Scientist: The target is a nuclear transport factor 2 family protein from Streptomyces: MTDFSIVDGIAEIHTPELYQTWMDRPDYIDAVAASADPDVAATKRIMIEFVAELARMIRDAAVDERIRDIMERYVTEEFVQHDPSAPGNGREQLIEFLRHAPLDGGPPPAVVNVMAEGELASVMTRQPTPDPLIPGSTYDWYSLAVFRLGNGRLSEHWGPLKKPAA

The starting design is an 82-residue minibinder: MRKRKRYVVIFKVNGKTYYLYAKDGELYILNASDPDAEPKLVKKVEPSQEDSPEYLEGVVDVWESMGEQHVEELKVVEYEED

Folding the sequences together gives this model.
Amino acid sequence: MTDFSIVDGIAEIHTPELYQTWMDRPDYIDAVAASADPDVAATKRIMIEFVAELARMIRDAAVDERIRDIMERYVTEEFVQHDPSAPGNGREQLIEFLRHAPLDGGPPPAVVNVMAEGELASVMTRQPTPDPLIPGSTYDWYSLAVFRLGNGRLSEHWGPLKKPAA
Amino acid sequence: MRKRKRYVVIFKVNGKTYYLYAKDGELYILNASDPDAEPKLVKKVEPSQEDSPEYLEGVVDVWESMGEQHVEELKVVEYEED
């Protein structure tokens, strides 16, 4: 039995250990990034490799050491942020804001799907999370984000945040 | 000097409890699950942000979204400061 499978385009992780290690698994990343269209596959690979780098950084509690290198390799200087409560545009603002986040180890959610069309890519993550209503059970928490990959680097982001009152 | 209402956002990430609050025009994050932790300065804030529980919640929401970290048990607690 393999420790993951792709079911109707969504990765299913069969072991708790893979939630801890997916970012170090080339076979997992290859499977999620796969596409019959090589341009789509290339776009999907950039997207999941970026999230995997962030995931390794968070798992290793190495934000201060690695965030700038990762962001400079994957994100454009003039990064456009559409989430209204985010720190505004620019790679530098993104770097500074994330350096202060409570990213002190532990496994981040696993990328279970990436889709791409032209320069746009979406990423879906899953994290088994304690069920607040059923002790001893979990439910799957999902996150979703959309990025533009201009010239192979992330240049824009859309997310679901609402504007704060302040 | 009269008492001033203040707010702290309390939340969990990966089983660890954090406090996010503003004081004297500065925003702080504290890992409350680590008895040796000290507050870390996040950024300076305007008075309107300092007095806005909605702004403070928004900071956590952005960290959840951009940092790919699930936030649990988020609540806002009001307290008085001299």

How does it sit?

Colleague: Its second helix lays Val59, Val62 and Trp63 against target Phe97. The following loop reaches target Thr125 and Trp141, while the binder's strands meet the target around His100 to Asp104. All structures and binding effects here are computed estimates that experiments would have to confirm.

Scientist: With that as the baseline, does binding survive V42L, M66F and H70N intact?

Colleague: No, it is predicted to weaken. The original residues touch target His100, Leu94, Thr129 and Trp141, but this candidate cannot be placed reliably, so contacts cannot explain the loss.

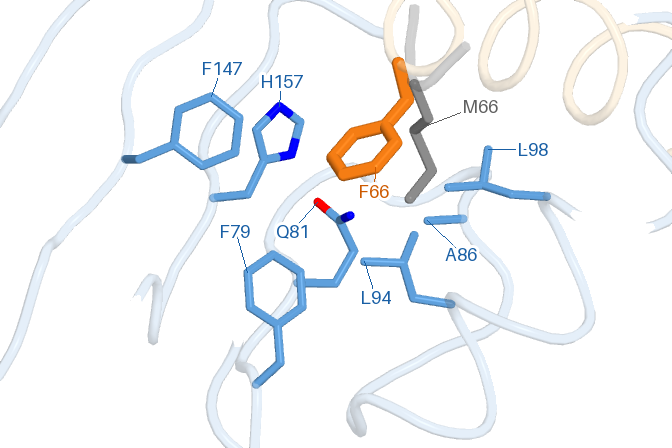
M66F, with the old side chain gray, the new one orange, and target residues including Gln81, Leu94 and Leu98 blue. Only one of the repeated predictions is pictured each time, with dashes for its possible hydrogen bonds; the text follows the consensus of the predictions, so the two can differ.

Scientist: Do F11V and Q69W compromise recognition of the target?

Colleague: No, predicted recognition is about the same, and the baseline stays. Binder position 11 lets go of target Pro102, while the new Trp69 packs against that proline and hydrogen-bonds to its backbone. The changes may offset each other.

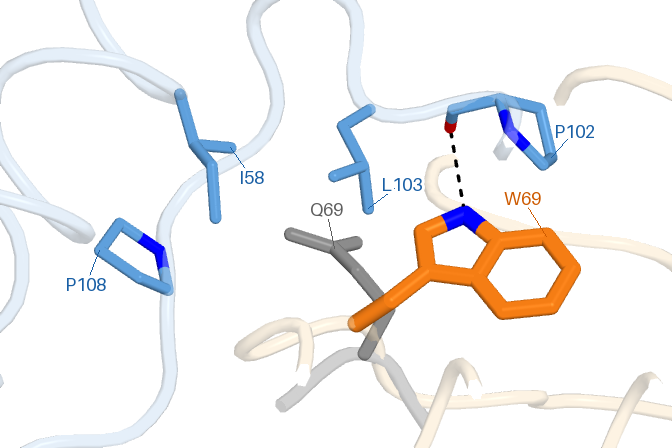
Q69W beside target Ile58, Pro102 and Leu103.

Scientist: How does a candidate with G67F and H70R compare with the baseline in affinity?

Colleague: It is predicted to outperform it by far, and becomes the baseline. Binder Gly67 only grazes the target, whereas Phe67 fills a hydrophobic pocket of target Ile58, Val63, Leu98, Ala101 and Leu103. Binder Arg70 trades packing on target Thr129 and Trp141 for a hydrogen bond to the Pro130 backbone. Burying the ring plausibly helps, though neither swap is tested alone.

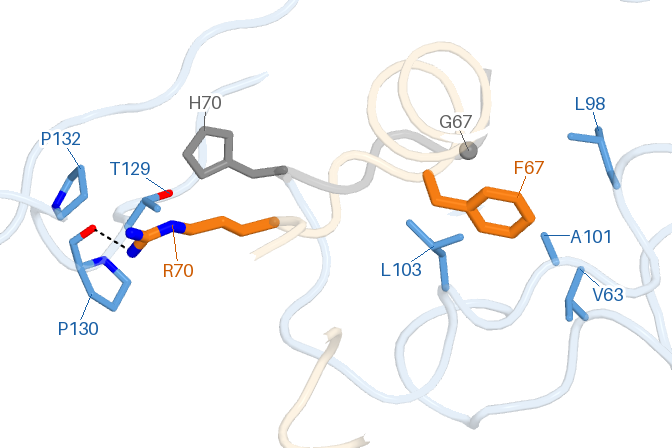
G67F and H70R with target Val63, Leu98, Leu103 and Pro130.

Scientist: Does binding hold up under K40L, V62L and F67L?

Colleague: No, predicted binding weakens sharply. Binder Leu67 misses target Val63 and Ala101, which the ring reaches, so it may underfill the pocket. Binder Leu62 adds target Asp83, but position 40 loses target His100.

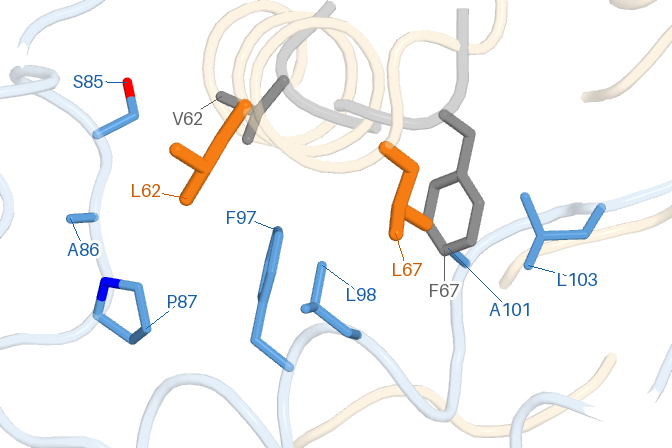
F67L and V62L near target Ser85, Phe97, Leu98 and Leu103.

Scientist: Is recognition compromised by V42L, E68L and Q69L?

Colleague: Yes, severely, in the prediction. Binder Glu68 hydrogen-bonds to target Thr125 and, through its backbone, Gln127; binder Gln69 bonds to the target backbone at Gly106 and Pro107. The leucines make hydrophobic contacts, which apparently cannot replace those bonds. The binder also shifts, with position 42 moving from target Phe97 to His100.

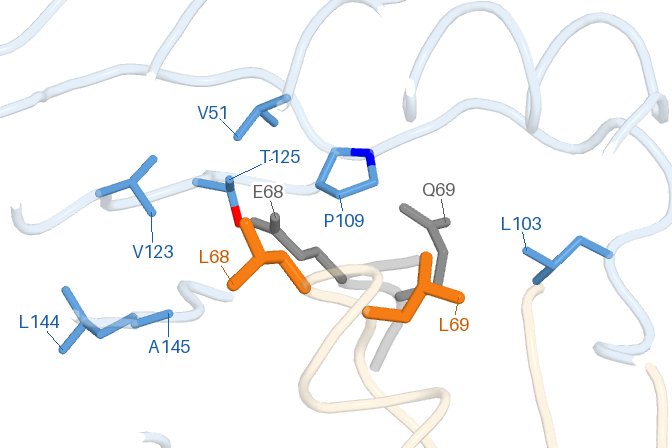
E68L and Q69L near target Val51, Pro109 and Thr125, with the old binder laid onto the new pose.

Scientist: Where do V42T, M66Y and F67G leave affinity?

Colleague: Far short of the baseline, as modelled. Binder Tyr66 gains hydrogen bonds to target Gln81, Asp83 and His157, and Thr42 touches target His100 instead of Phe97. But binder Gly67 leaves the pocket nearly empty, which probably outweighs the new bonds.

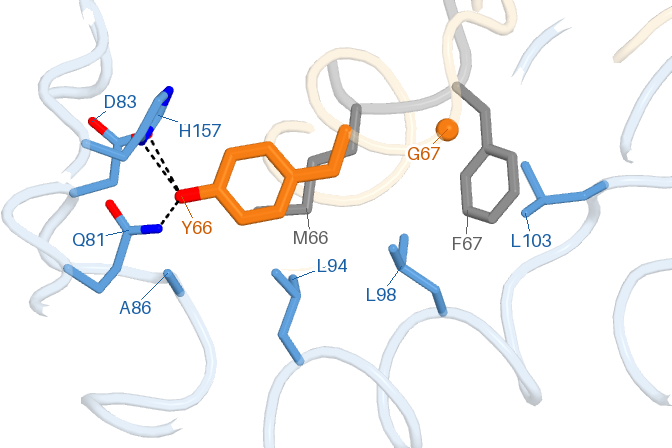
M66Y and F67G with target Gln81, Asp83, Leu98 and His157.

Scientist: Does binding survive Y18F, F67I and E68W?

Colleague: It is predicted to weaken. Binder Phe18 still meets target Pro102, but Ile67 cannot reach target Val63 or Ala101. Binder Trp68 gives up the glutamate's hydrogen bonds and adds packing on target Val51 and Leu54, perhaps a partial compensation.

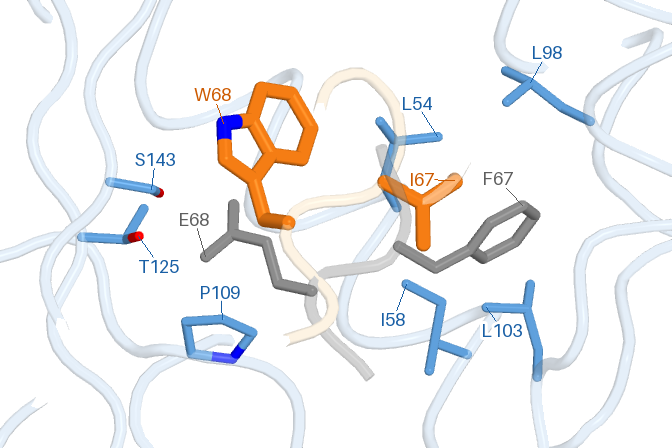
E68W and F67I near target Leu54, Ile58 and Thr125.

Scientist: Do F67Y, E68H and R70I compromise recognition?

Colleague: Yes, computed recognition is much poorer. Binder Tyr67 keeps the pocket contacts and adds a hydrogen bond to the backbone of target Leu98. Binder His68 bonds to target Gln127 but loses Thr125, and Ile70 loses the bond to target Pro130. Those losses, or the cost of burying a hydroxyl, could be responsible.

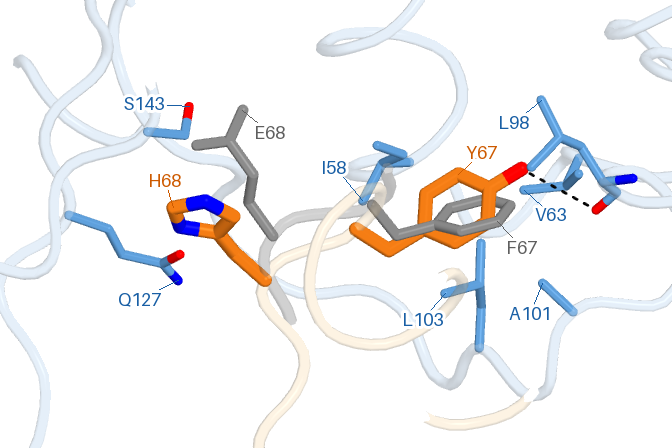
F67Y and E68H with target Ile58, Leu98 and Gln127.

Scientist: How does the candidate with L41H and Q69N compare?

Colleague: Its predicted affinity falls far below the baseline. Binder position 41 only brushes target His100 either way. Binder Asn69, a methylene shorter than glutamine, retains target Leu103 but loses Ile58 and the backbone bonds to Gly106 and Pro107. That suggests the amide needs the longer reach.

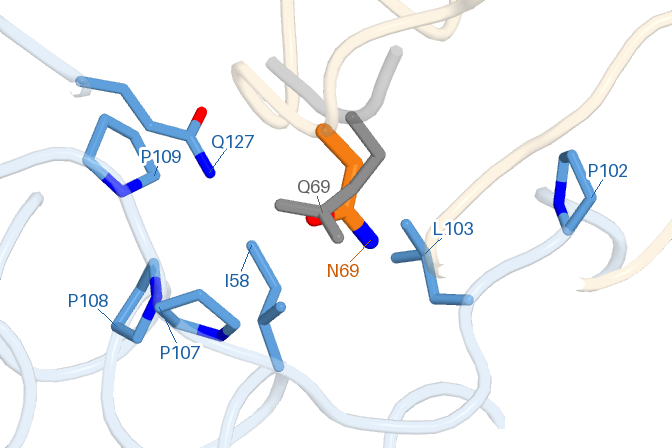
Q69N beside target Ile58, Leu103 and Pro107.

Scientist: Does binding stay intact with Y55W, E64Y and F67N?

Colleague: No, modelled binding drops steeply and the binder repositions. Its residue 55 remains peripheral, and residue 64 moves from target Trp141 to Pro102 and Leu103. Binder Asn67 keeps only target Ile58; a small polar group seems ill suited to that greasy pocket.

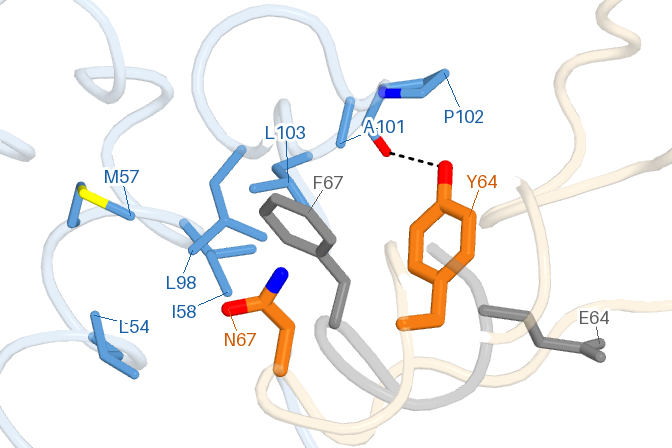
F67N and E64Y near target Ile58, Pro102 and Leu103.

Scientist: Do N14R and Q69A impair recognition?

Colleague: Yes, the predicted loss is large. Binder position 14 moves its hydrogen bond from the target backbone at Asp104 to Gly105. Binder Ala69 hardly reaches target Leu103 and cannot make glutamine's bonds, again suggesting that Gln69 matters.

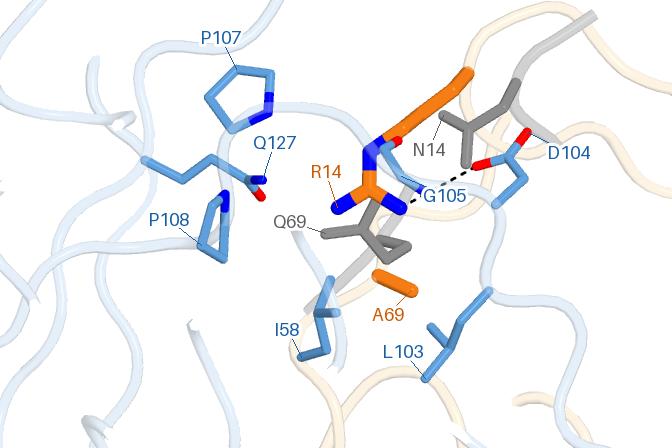
N14R and Q69A with target Leu103, Asp104, Gly105 and Pro107.

Scientist: How does affinity with V59M and E68D compare with the baseline?

Colleague: It is expected to be far lower. In the baseline, binder Val59 rests on target Phe97 and Glu68 bonds to target Thr125. This candidate has no dependable binding geometry, so the cause stays open.

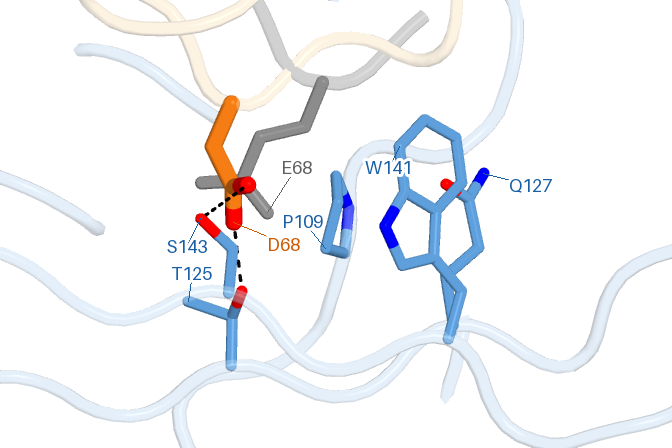
E68D near target Thr125, Gln127 and Ser143.

Scientist: Does binding withstand W63F, E68L and R70P?

Colleague: No, it is predicted to weaken greatly. Each swap removes hydrogen bonding: binder position 63 to the backbone of target Phe97, position 68 to target Thr125 and Gln127, and position 70 to target Pro130. The replacements still pack against the target, but that seems insufficient.

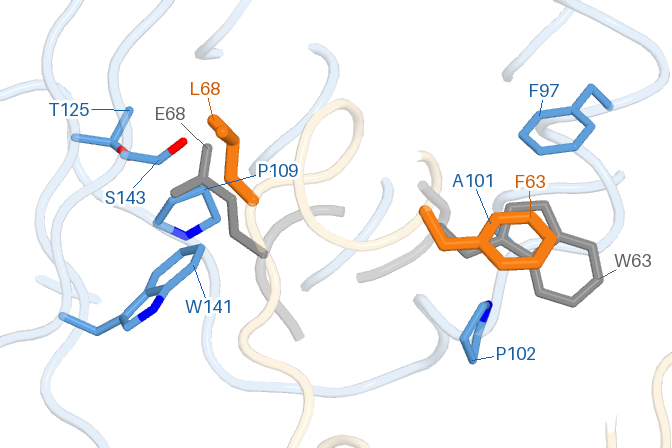
E68L and W63F with target Phe97, Pro109 and Thr125.

Scientist: Does recognition suffer with V62W and F67V?

Colleague: Yes, heavily, by the prediction. Binder Trp62 spreads onto target Asp83, Pro87, Leu94 and Leu98, while Val67 keeps only target Ala101 and Leu103. Broader contact nearby apparently does not make up for an underfilled pocket, though the tryptophan could carry its own cost.

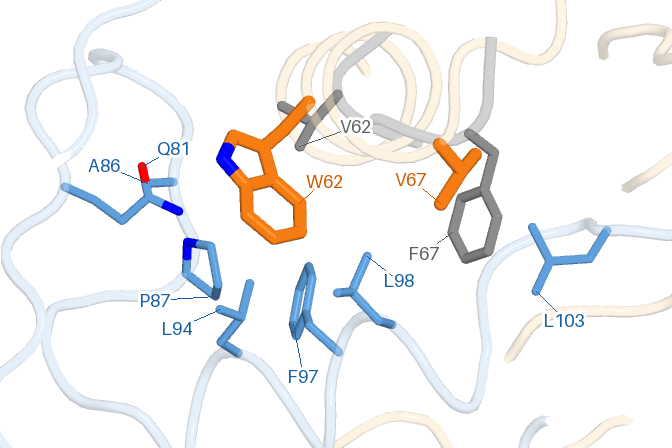
V62W and F67V near target Pro87, Leu94, Phe97 and Leu103.

Scientist: How does a candidate with W63F, F67G and E68L measure up?

Colleague: Its computed affinity is far below the baseline, and it sits differently. Binder Phe63 lacks the bond to target Phe97, Gly67 vacates the pocket, and Leu68 exchanges its hydrogen bonds for contact with target Leu54. Losing these anchors together may explain the movement.

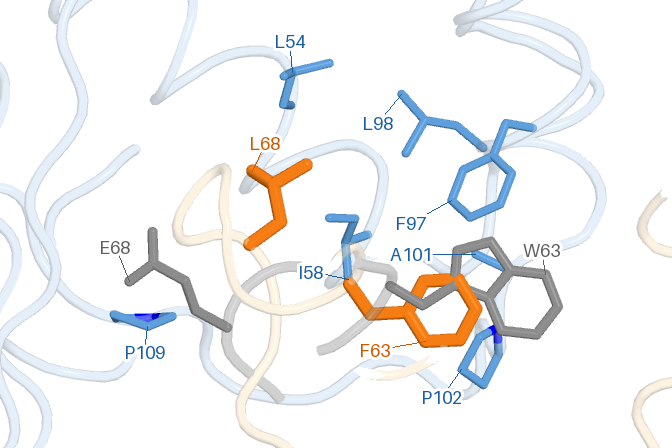
E68L and W63F with target Leu54, Phe97 and Ala101.

Scientist: Does binding survive W63Y, E64I and M66Y intact?

Colleague: Yes, it is predicted to improve, making this the baseline. Binder Tyr63 preserves the bond to the backbone of target Phe97 despite packing less widely, and Ile64 only skims target Trp141. Binder Tyr66 keeps methionine's contacts with target Leu94 and Leu98 and adds hydrogen bonds to Gln81 and Asp83. Its ring and hydroxyl plausibly suit that mixed surface, but the swap is not isolated, and it also appears in a much poorer candidate lacking Phe67.

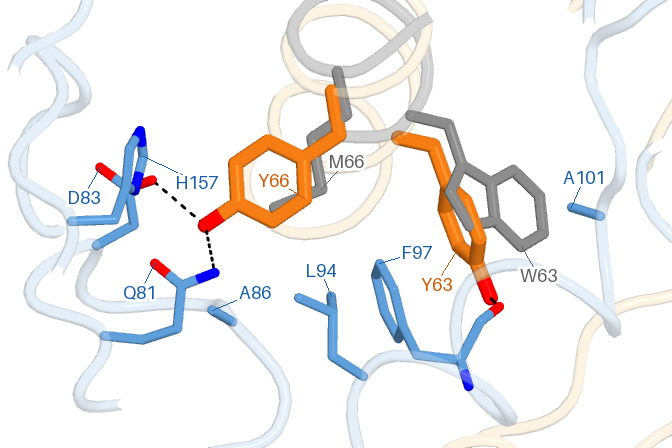
M66Y and W63Y with target Gln81, Asp83, Leu94 and Phe97.

Scientist: Which design is best overall?

Colleague: That one, predicted to bind far better than the start. It carries G67F and H70R, followed by W63Y, E64I and M66Y: MRKRKRYVVIFKVNGKTYYLYAKDGELYILNASDPDAEPKLVKKVEPSQEDSPEYLEGVVDVYISYFEQRVEELKVVEYEED

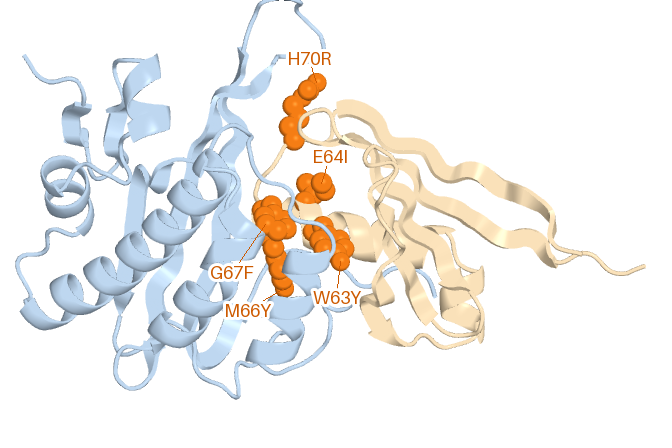
The whole final complex, with the target pale blue, the binder pale orange and side chains that differ from the start as orange spheres.

Scientist: What does this target want from a binder?

Colleague: The predictions favor phenylalanine at binder position 67, filling the pocket around target Ile58, Val63, Leu98 and Leu103. Beside it, they favor aromatics that donate hydrogen bonds: tryptophan or tyrosine at 63 for the backbone of target Phe97, and tyrosine at 66 for target Gln81 and Asp83. Binder Val59 and Val62 supply compact packing on target Phe97.

In the binder's loop, they favor long polar side chains: Glu68 for target Thr125, Gln69 for the target backbone at Pro107, and Arg70 beside target Pro130. They disfavor smaller residues at 67, hydrophobic replacements at 68 and shorter side chains at 69, even when contacts grow elsewhere. Because the swaps come in groups, each preference remains an inference.